Student: A phenylalanine sits beside a proline in a loop of this target, a Cupin 2 conserved barrel domain-containing protein from Flavobacteriaceae. How does the 75-residue minibinder meet it?

The target: MIKKEQISSDYSKIELGKLSNLVENIFQTSPDFKIDGKKFIKDKLELTSCEISFNTMESKTAIPFIHKNKENEEVYIGIKGKGQLLLNDNYVDIEKGAIVRVATDTERTIRNNSKNSFTFIVIQAKENAIEGNTTFDGYGIEKKPN

The starting binder: VTAEEFLAAVNDPDPPPSIVVPLSDEPGGAAENRRKLEEGEALFVELNEIAAAVGVTDSDLFFRAYARLLKKLLQ

Predicted complex (target, then binder):
């Protein structure tokens, strides 16, 4: 269950609890998922530049189709357990701490062939939206933080 | 799958199940796993054709129906 939402025009915040406990905190106790095992955050936080999903796959399961994206690249981040991406006929292992970028035109599907649940984050953003060093987008102002 | 069955799955008010195929790791289970994955992929292709024919273009509605029909197919 998502707790303590703070949504305003200036910023937005939701609480997911410990990410190592996502199954207990989000997927087992929240019936509000659009699709079982996936929680999409973009609309809840009112994001405009990316989508973030929190995903779980039960032991010994696979998605039975392959797909591509039209415009968005994806980043897969392993949180708990392990799984495999199939990317253009290449198997790529994902477990805790693995980060995998998937290009728009890359054929992809994913499976959990392990004995435990697999929890991961997917971030989608429009390919090529970021130009240059992202730290240069920030600028200082004449205000003391206290 | 008929257009009527697809639309019924689109309009079903219950939460949709996961879009996954269970895999067996029992000896001899590889053929059954392959069969289930092939059936799931075939269903995906078939439902895309039906969705186009009946004018369902919303991916959320499509995947809700796919999840339901996939679960029925594999039971």
């Amino acid at each position: 269950m998502i707790k303590k939402e703070q949504i305003s025009s200036d910023y937005s915040k939701i609480e997911l609890g410990k990410l190592s406990n996502l199954v207990e905190n989000i997927f087992q106790t929240s019936p509000d998922f659009k699709i079982d095992g996936k929680k999409f955050i973009k609309d809840k936080l009112e994001l405009t530049s990316c989508e973030i999903s929190f995903n779980t796959m039960e032991s010994k399961t696979a998605i039975p189709f392959i797909h591509k994206n039209k415009e968005n690249e994806e980043v897969y981040i392993g949180i708990k357990g392990k799984g495999q991406l199939l990317l253009n006929d290449n198997y790529v292992d994902i477990e805790k701490g693995a980060i995998v970028r998937v290009a728009t035109d890359t054929e992809r599907t994913i499976r959990n062939n392990s004995k435990n649940s697999f929890t991961f984050i997917v971030i989608q953003a429009k390919e090529n939206a970021i130009e240059g060093n992202t730290t240069f987008d920030g600028y200082g102002i004449e205000k003391k933080p206290n | 799958v008929t257009a009527e069955e697809f639309l019924a799955a689109v309009n079903d008010p219950d939460p949709p199940p996961s879009i996954v195929v269970p895999l067996s790791d029992e000896p001899g289970g590889a053929a059954e796993n392959r069969r289930k994955l092939e059936e799931g992929e075939a269903l995906f292709v078939e439902l895309n054709e039906i969705a186009a024919a009946v004018g369902v273009t919303d991916s959320d509605l499509f995947f809700r129906a796919y999840a339901r029909l996939l679960k029925k197919l594999l039971q």

Tutor: That is target F65, covered by binder F44, F63 and Y66, while binder V21, L37, Y66 and L70 surround its neighbour P64. In a binder loop, V21 and L23 form backbone hydrogen bonds with target A62 and K60, and D25 makes a salt bridge to that lysine. Every structure and every effect on binding here comes from computation, with nothing measured.

Student: What do E41N and F44M do in the binder's second helix?

Tutor: They are predicted to improve binding, and this variant becomes the running best. N41 keeps the backbone bond to target P64, adds packing on F65 and hydrogen-bonds to the I66 backbone. M44 still lies against target F65. The asparagine's new contacts may explain the gain, but neither mutation is tested alone.

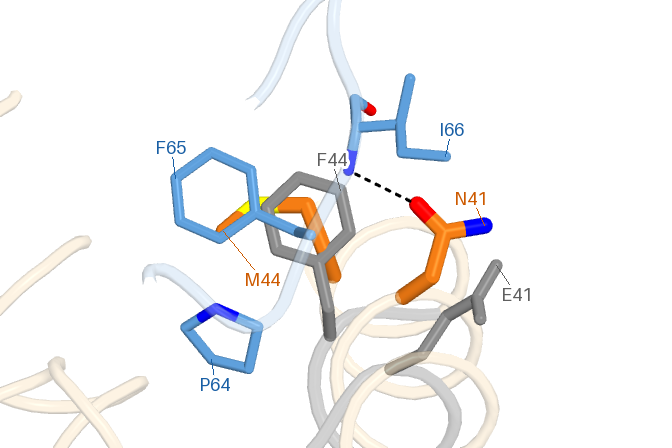
E41N and F44M beside target P64, F65 and I66, with old side chains gray, new ones orange and target residues blue. Throughout, dashed lines are the polar contacts of just the one model drawn; the text goes by what most predictions agree on, which may be fewer bonds.

Student: And S18R with V21L, in the binder loop?

Tutor: Predicted binding is about the same, so neither is kept. R18 trades a hydrogen bond to target D36 for packing on F27 and a salt bridge with E58. L21 repeats valine's contacts with target A62 and P64.

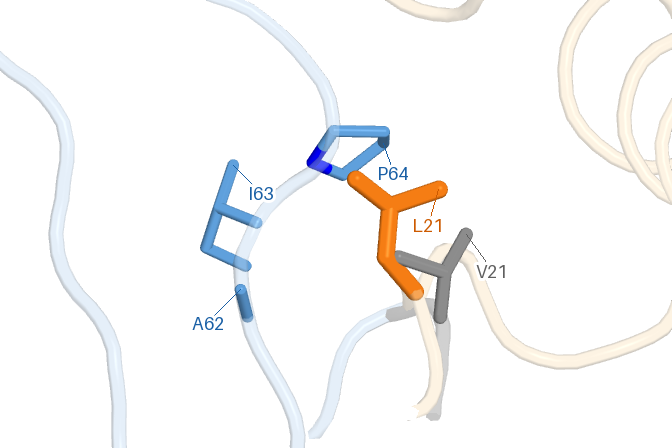
V21L beside target A62, I63 and P64.

Student: What about S18N with P22L?

Tutor: The complex is predicted to be about as stable, and the running best stands. N18 loses the bond to target D36, suggesting that bond is dispensable here. L22, like proline, only grazes target K60 and T61.

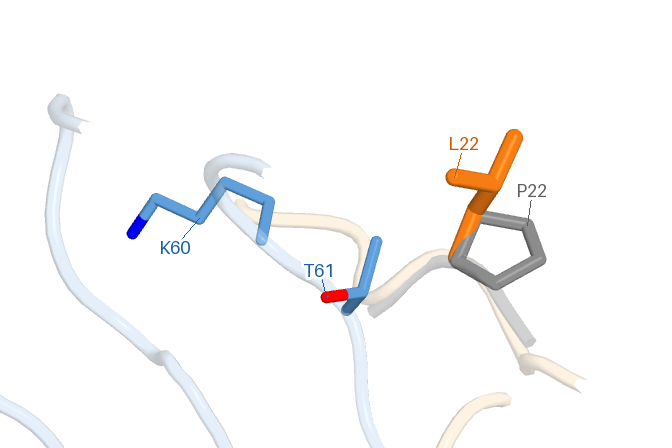
P22L near target K60 and T61.

Student: How does V21T fare with F63N and L70H in the third helix?

Tutor: This variant is predicted to destabilize the complex and is dropped. T21 keeps its backbone bond but stops packing on target A62 and P64. Binder N63 loses the ring's contacts with target I35 and F65, although H70 packs more closely on P64. Putting polar groups around a nonpolar patch is a likely cost.

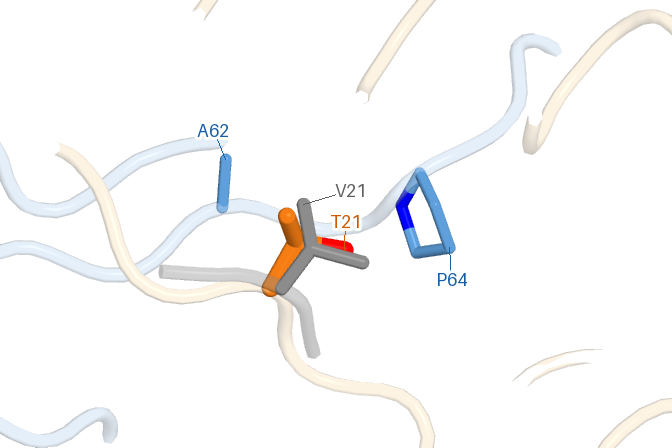
V21T beside target A62 and P64.

Student: What happens with G40L and Y66V?

Tutor: They are predicted to impair binding and are left behind. Binder L40, in the second helix, reaches target F65, but V66 loses tyrosine's hold on both P64 and F65, and the binder shifts. In that arrangement binder D58 sits near the like-charged target D43. Valine may be too short to stand in for the ring.

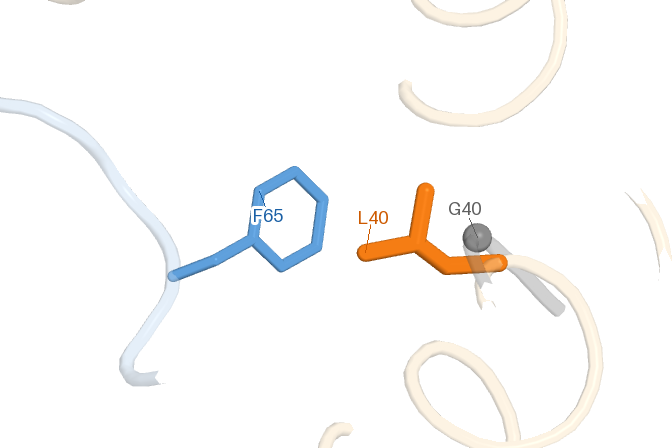
G40L beside target F65, with the old binder laid onto the new pose.

Student: And V20L with L61E?

Tutor: The pair is predicted to stabilize the complex, and both join the running best. Binder V20 touched target T61 and A62, whereas leucine spans M57, T61 and I63. Binder position 61, in the third helix, has no lasting contact before or after, so the longer hydrophobic side chain in the loop is the likelier cause.

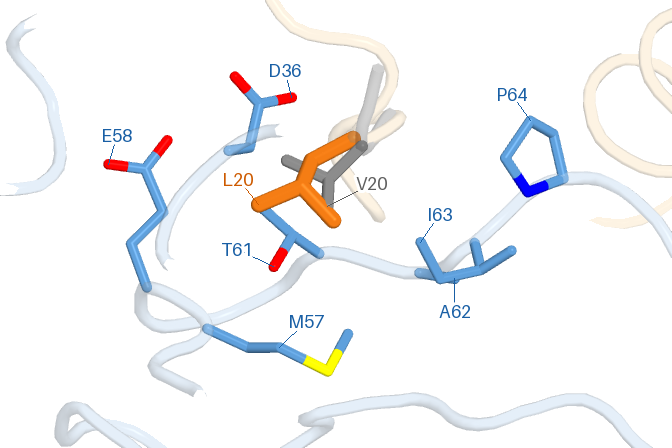
V20L among target residues including M57, T61, A62 and I63.

Student: What comes of P22T, E38D and M44F?

Tutor: Little change in binding is predicted, so they are not adopted. T22 only brushes target K60, and binder position 38 stays out of contact. F44 covers target F65 as methionine does, suggesting either nonpolar side chain serves.

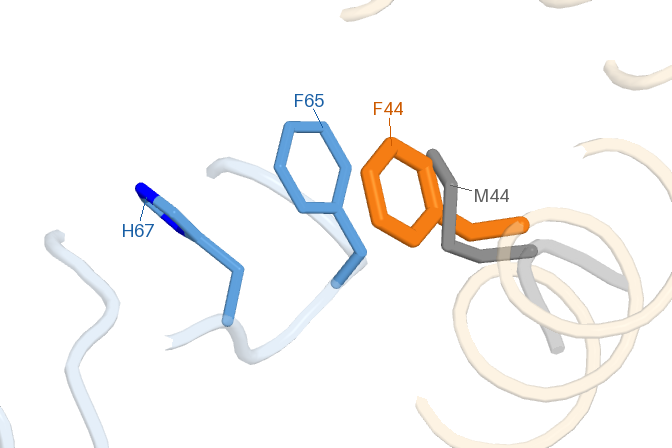
M44F beside target F65 and H67.

Student: How about E32D and A52E in the binder's second helix?

Tutor: They leave predicted binding about level, and the running best stays. Neither position engages the target with its old or new side chain.

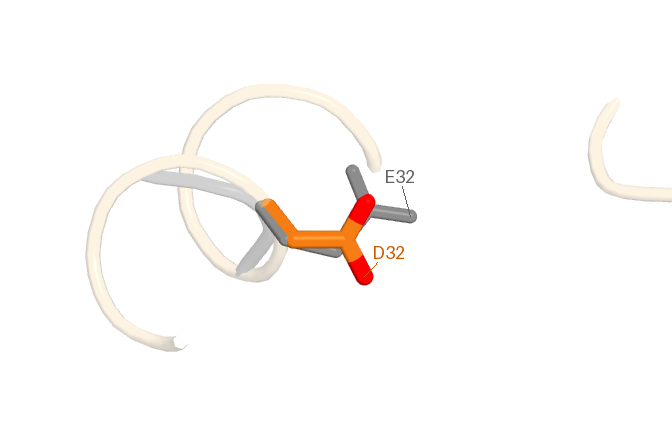
E32D, with no target residue close enough to draw.

Student: What do S18R and L37W do?

Tutor: Together they are predicted to impair binding, and both are discarded. Binder L37 rested on target A62 and P64; tryptophan spreads over P64, F65, I66 and T109 and bonds to the I63 backbone. R18 adds bonds to the target backbone at D36 and T56. However, binder F63 leaves target F65, and binder I19 leaves target I63. The bulky ring may disturb existing packing.

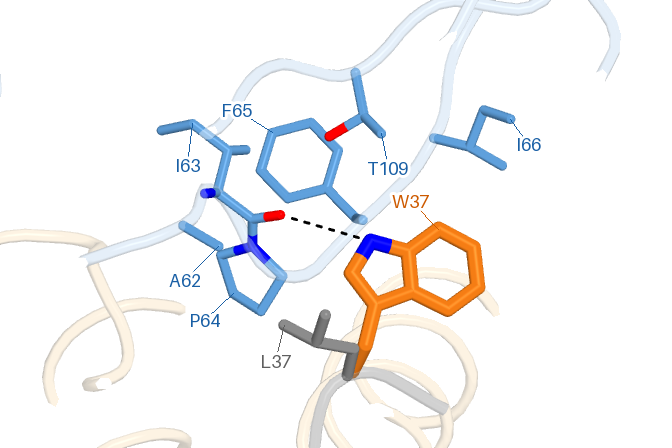
L37W beside target I63, P64, F65, I66 and T109.

Student: And P22T with E49R?

Tutor: No real difference in stability is predicted, so neither is carried forward. T22 again just skims target K60, and reversing the charge at binder position 49 creates no steady contact.

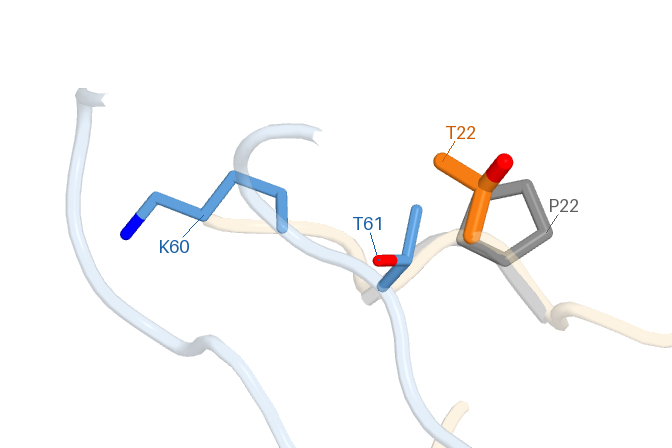
P22T near target K60 and T61.

Student: What about I19A and L23D in the loop?

Tutor: They are predicted to destabilize the complex and are set aside. A19 gains a backbone hydrogen bond to target D36 but gives up packing on I35 and I63. D23 keeps its backbone bond and forms a salt bridge with target R111, yet no longer packs against K60. The new polar contacts apparently do not repay the lost hydrophobic ones.

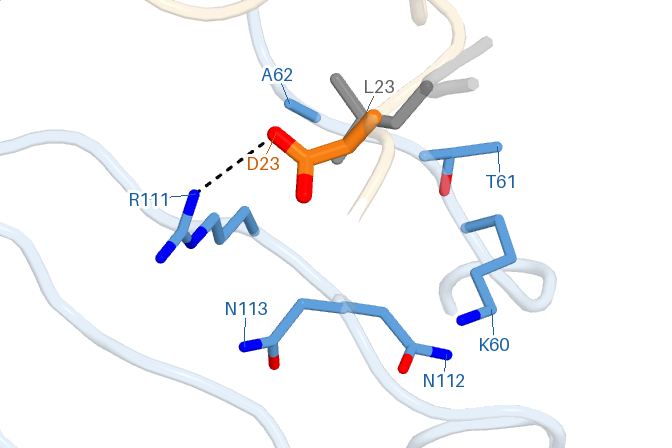
L23D beside target K60, T61, A62 and R111.

Student: How do P22T, E39V and M44F turn out?

Tutor: This combination is predicted to improve binding and becomes the running best. Local contacts don't explain why: T22 hardly meets the target, position 39 remains out of contact, and F44 takes over from methionine on target F65. Elsewhere, binder P16 now packs against target I35, while binder S18 and I19 hydrogen-bond to its backbone, which may be the gain. P22T and M44F made little difference alongside E38D, but E39V is never tested alone.

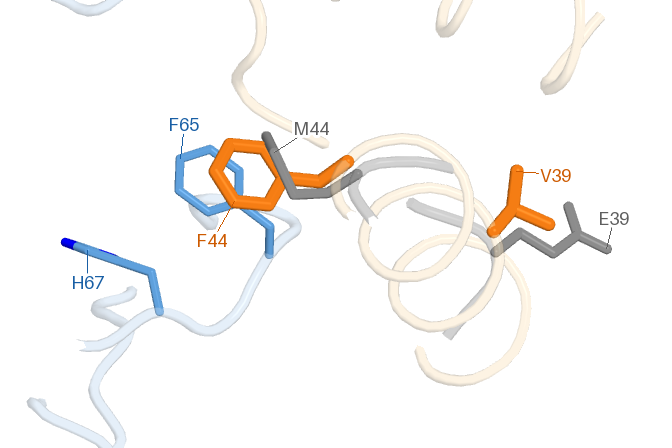
M44F and E39V, with target F65 and H67.

Student: What follows from I19S, V21R and Y66W?

Tutor: They are predicted to impair binding severely and are rejected. No reliable arrangement of the complex emerges, so the new contacts are unknown. Binder I19 had packed on target I35, D36 and I63, V21 on P64, and Y66 on P64 and F65. Changing polarity, charge and bulk at these spots plausibly removes too much support at once.

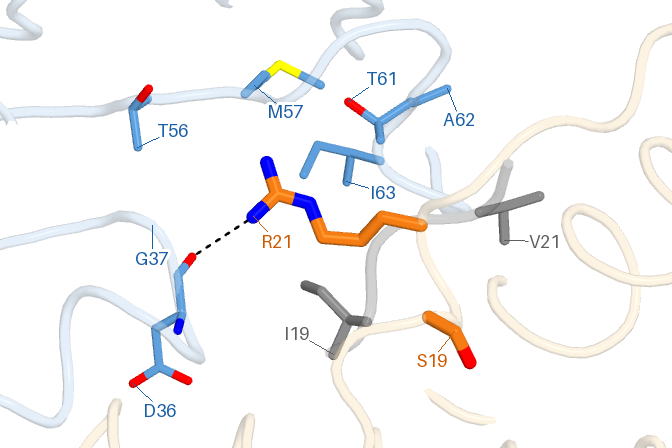
V21R and I19S, with target residues including D36, T61, A62 and I63.

Student: And I19V, T22V and D25S?

Tutor: The variant is predicted to destabilize the complex, so the running best holds. V19, one carbon smaller, loses its packing and its backbone bond to target I35, and binder S18 lets go of I35 too. S25 forfeits the salt bridge to target K60, while V22 stays peripheral. Either end of the loop could account for the loss.

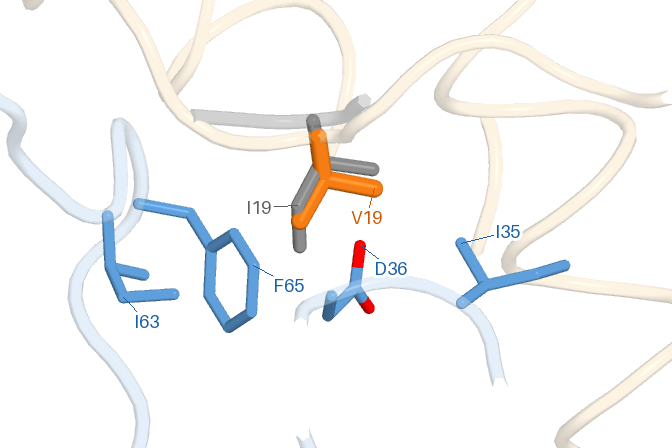
I19V beside target I35, D36, I63 and F65.

Student: What about S18K with D25E?

Tutor: These mutations are predicted to impair binding and are not kept. E25 preserves the salt bridge to target K60. K18 gains one with target E58 but loses serine's bond to the I35 backbone. Binder I19 also loses its bond there, along with packing on target D36 and I63. Position 18 tolerated change before these bonds formed, so it may matter more now.

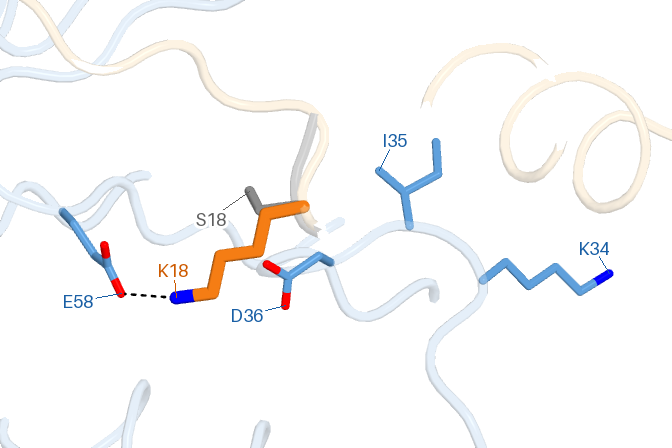
S18K beside target K34, I35, D36 and E58.

Student: How do V21I and N41F fare?

Tutor: They are predicted to destabilize the complex greatly, and neither is retained. I21 adds packing on target A62. F41 lies against target P64, F65 and I66 but cannot make asparagine's hydrogen bond to the I66 backbone. That loss or crowding may contribute, though the contacts don't explain so large a drop.

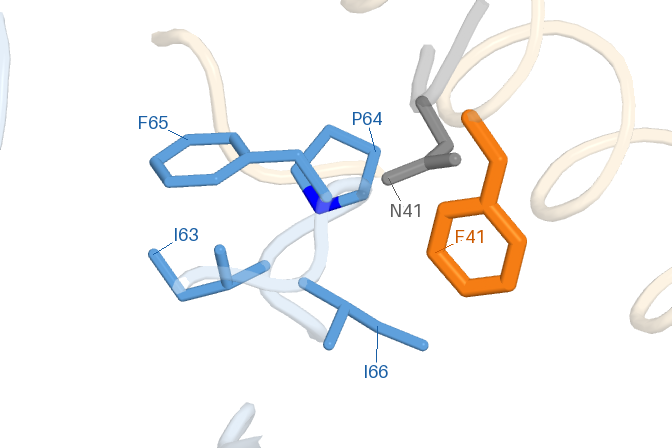
N41F beside target I63, P64, F65 and I66.

Student: Which design comes out best overall?

Tutor: The one carrying V20L, P22T, E39V, E41N and L61E, with position 44 back to phenylalanine. It is predicted to improve binding greatly over the start, and its modelled interface is confident.

Its sequence: VTAEEFLAAVNDPDPPPSILVTLSDEPGGAAENRRKLEVGNALFVELNEIAAAVGVTDSDEFFRAYARLLKKLLQ

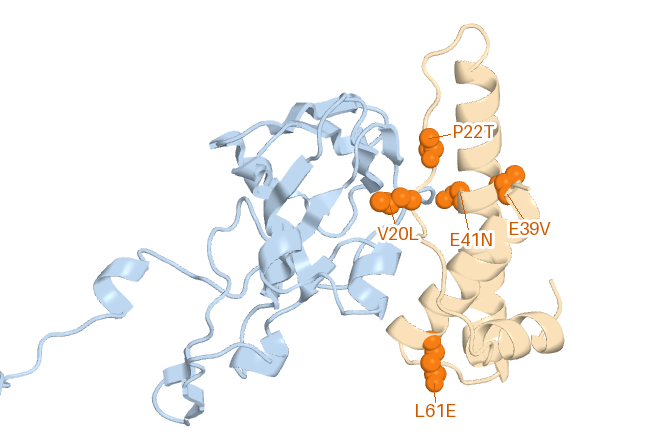
The whole final complex, target pale blue and binder pale orange, with side chains that differ from the start as orange spheres.

Student: So what does this target want from a binder?

Tutor: The predictions favor a nonpolar cover over target P64 and F65: aromatic binder F63 and Y66, phenylalanine or methionine at 44, and aliphatic V21, L37 and L70. Beside these, a small polar N41 bonds to the target backbone. They also favor a binder loop that pairs with the backbone of target I35, K60 and A62, with hydrophobic I19, L20 and L23, a small S18, and an acid at 25 facing target K60.

Since the mutations came in groups, the cautions are inferences. Avoid shrinking binder I19 or Y66, making the hydrophobic anchors polar, or placing large rings at binder 37 and 41. Variants that gain a salt bridge while giving up packing or backbone bonds show no predicted benefit.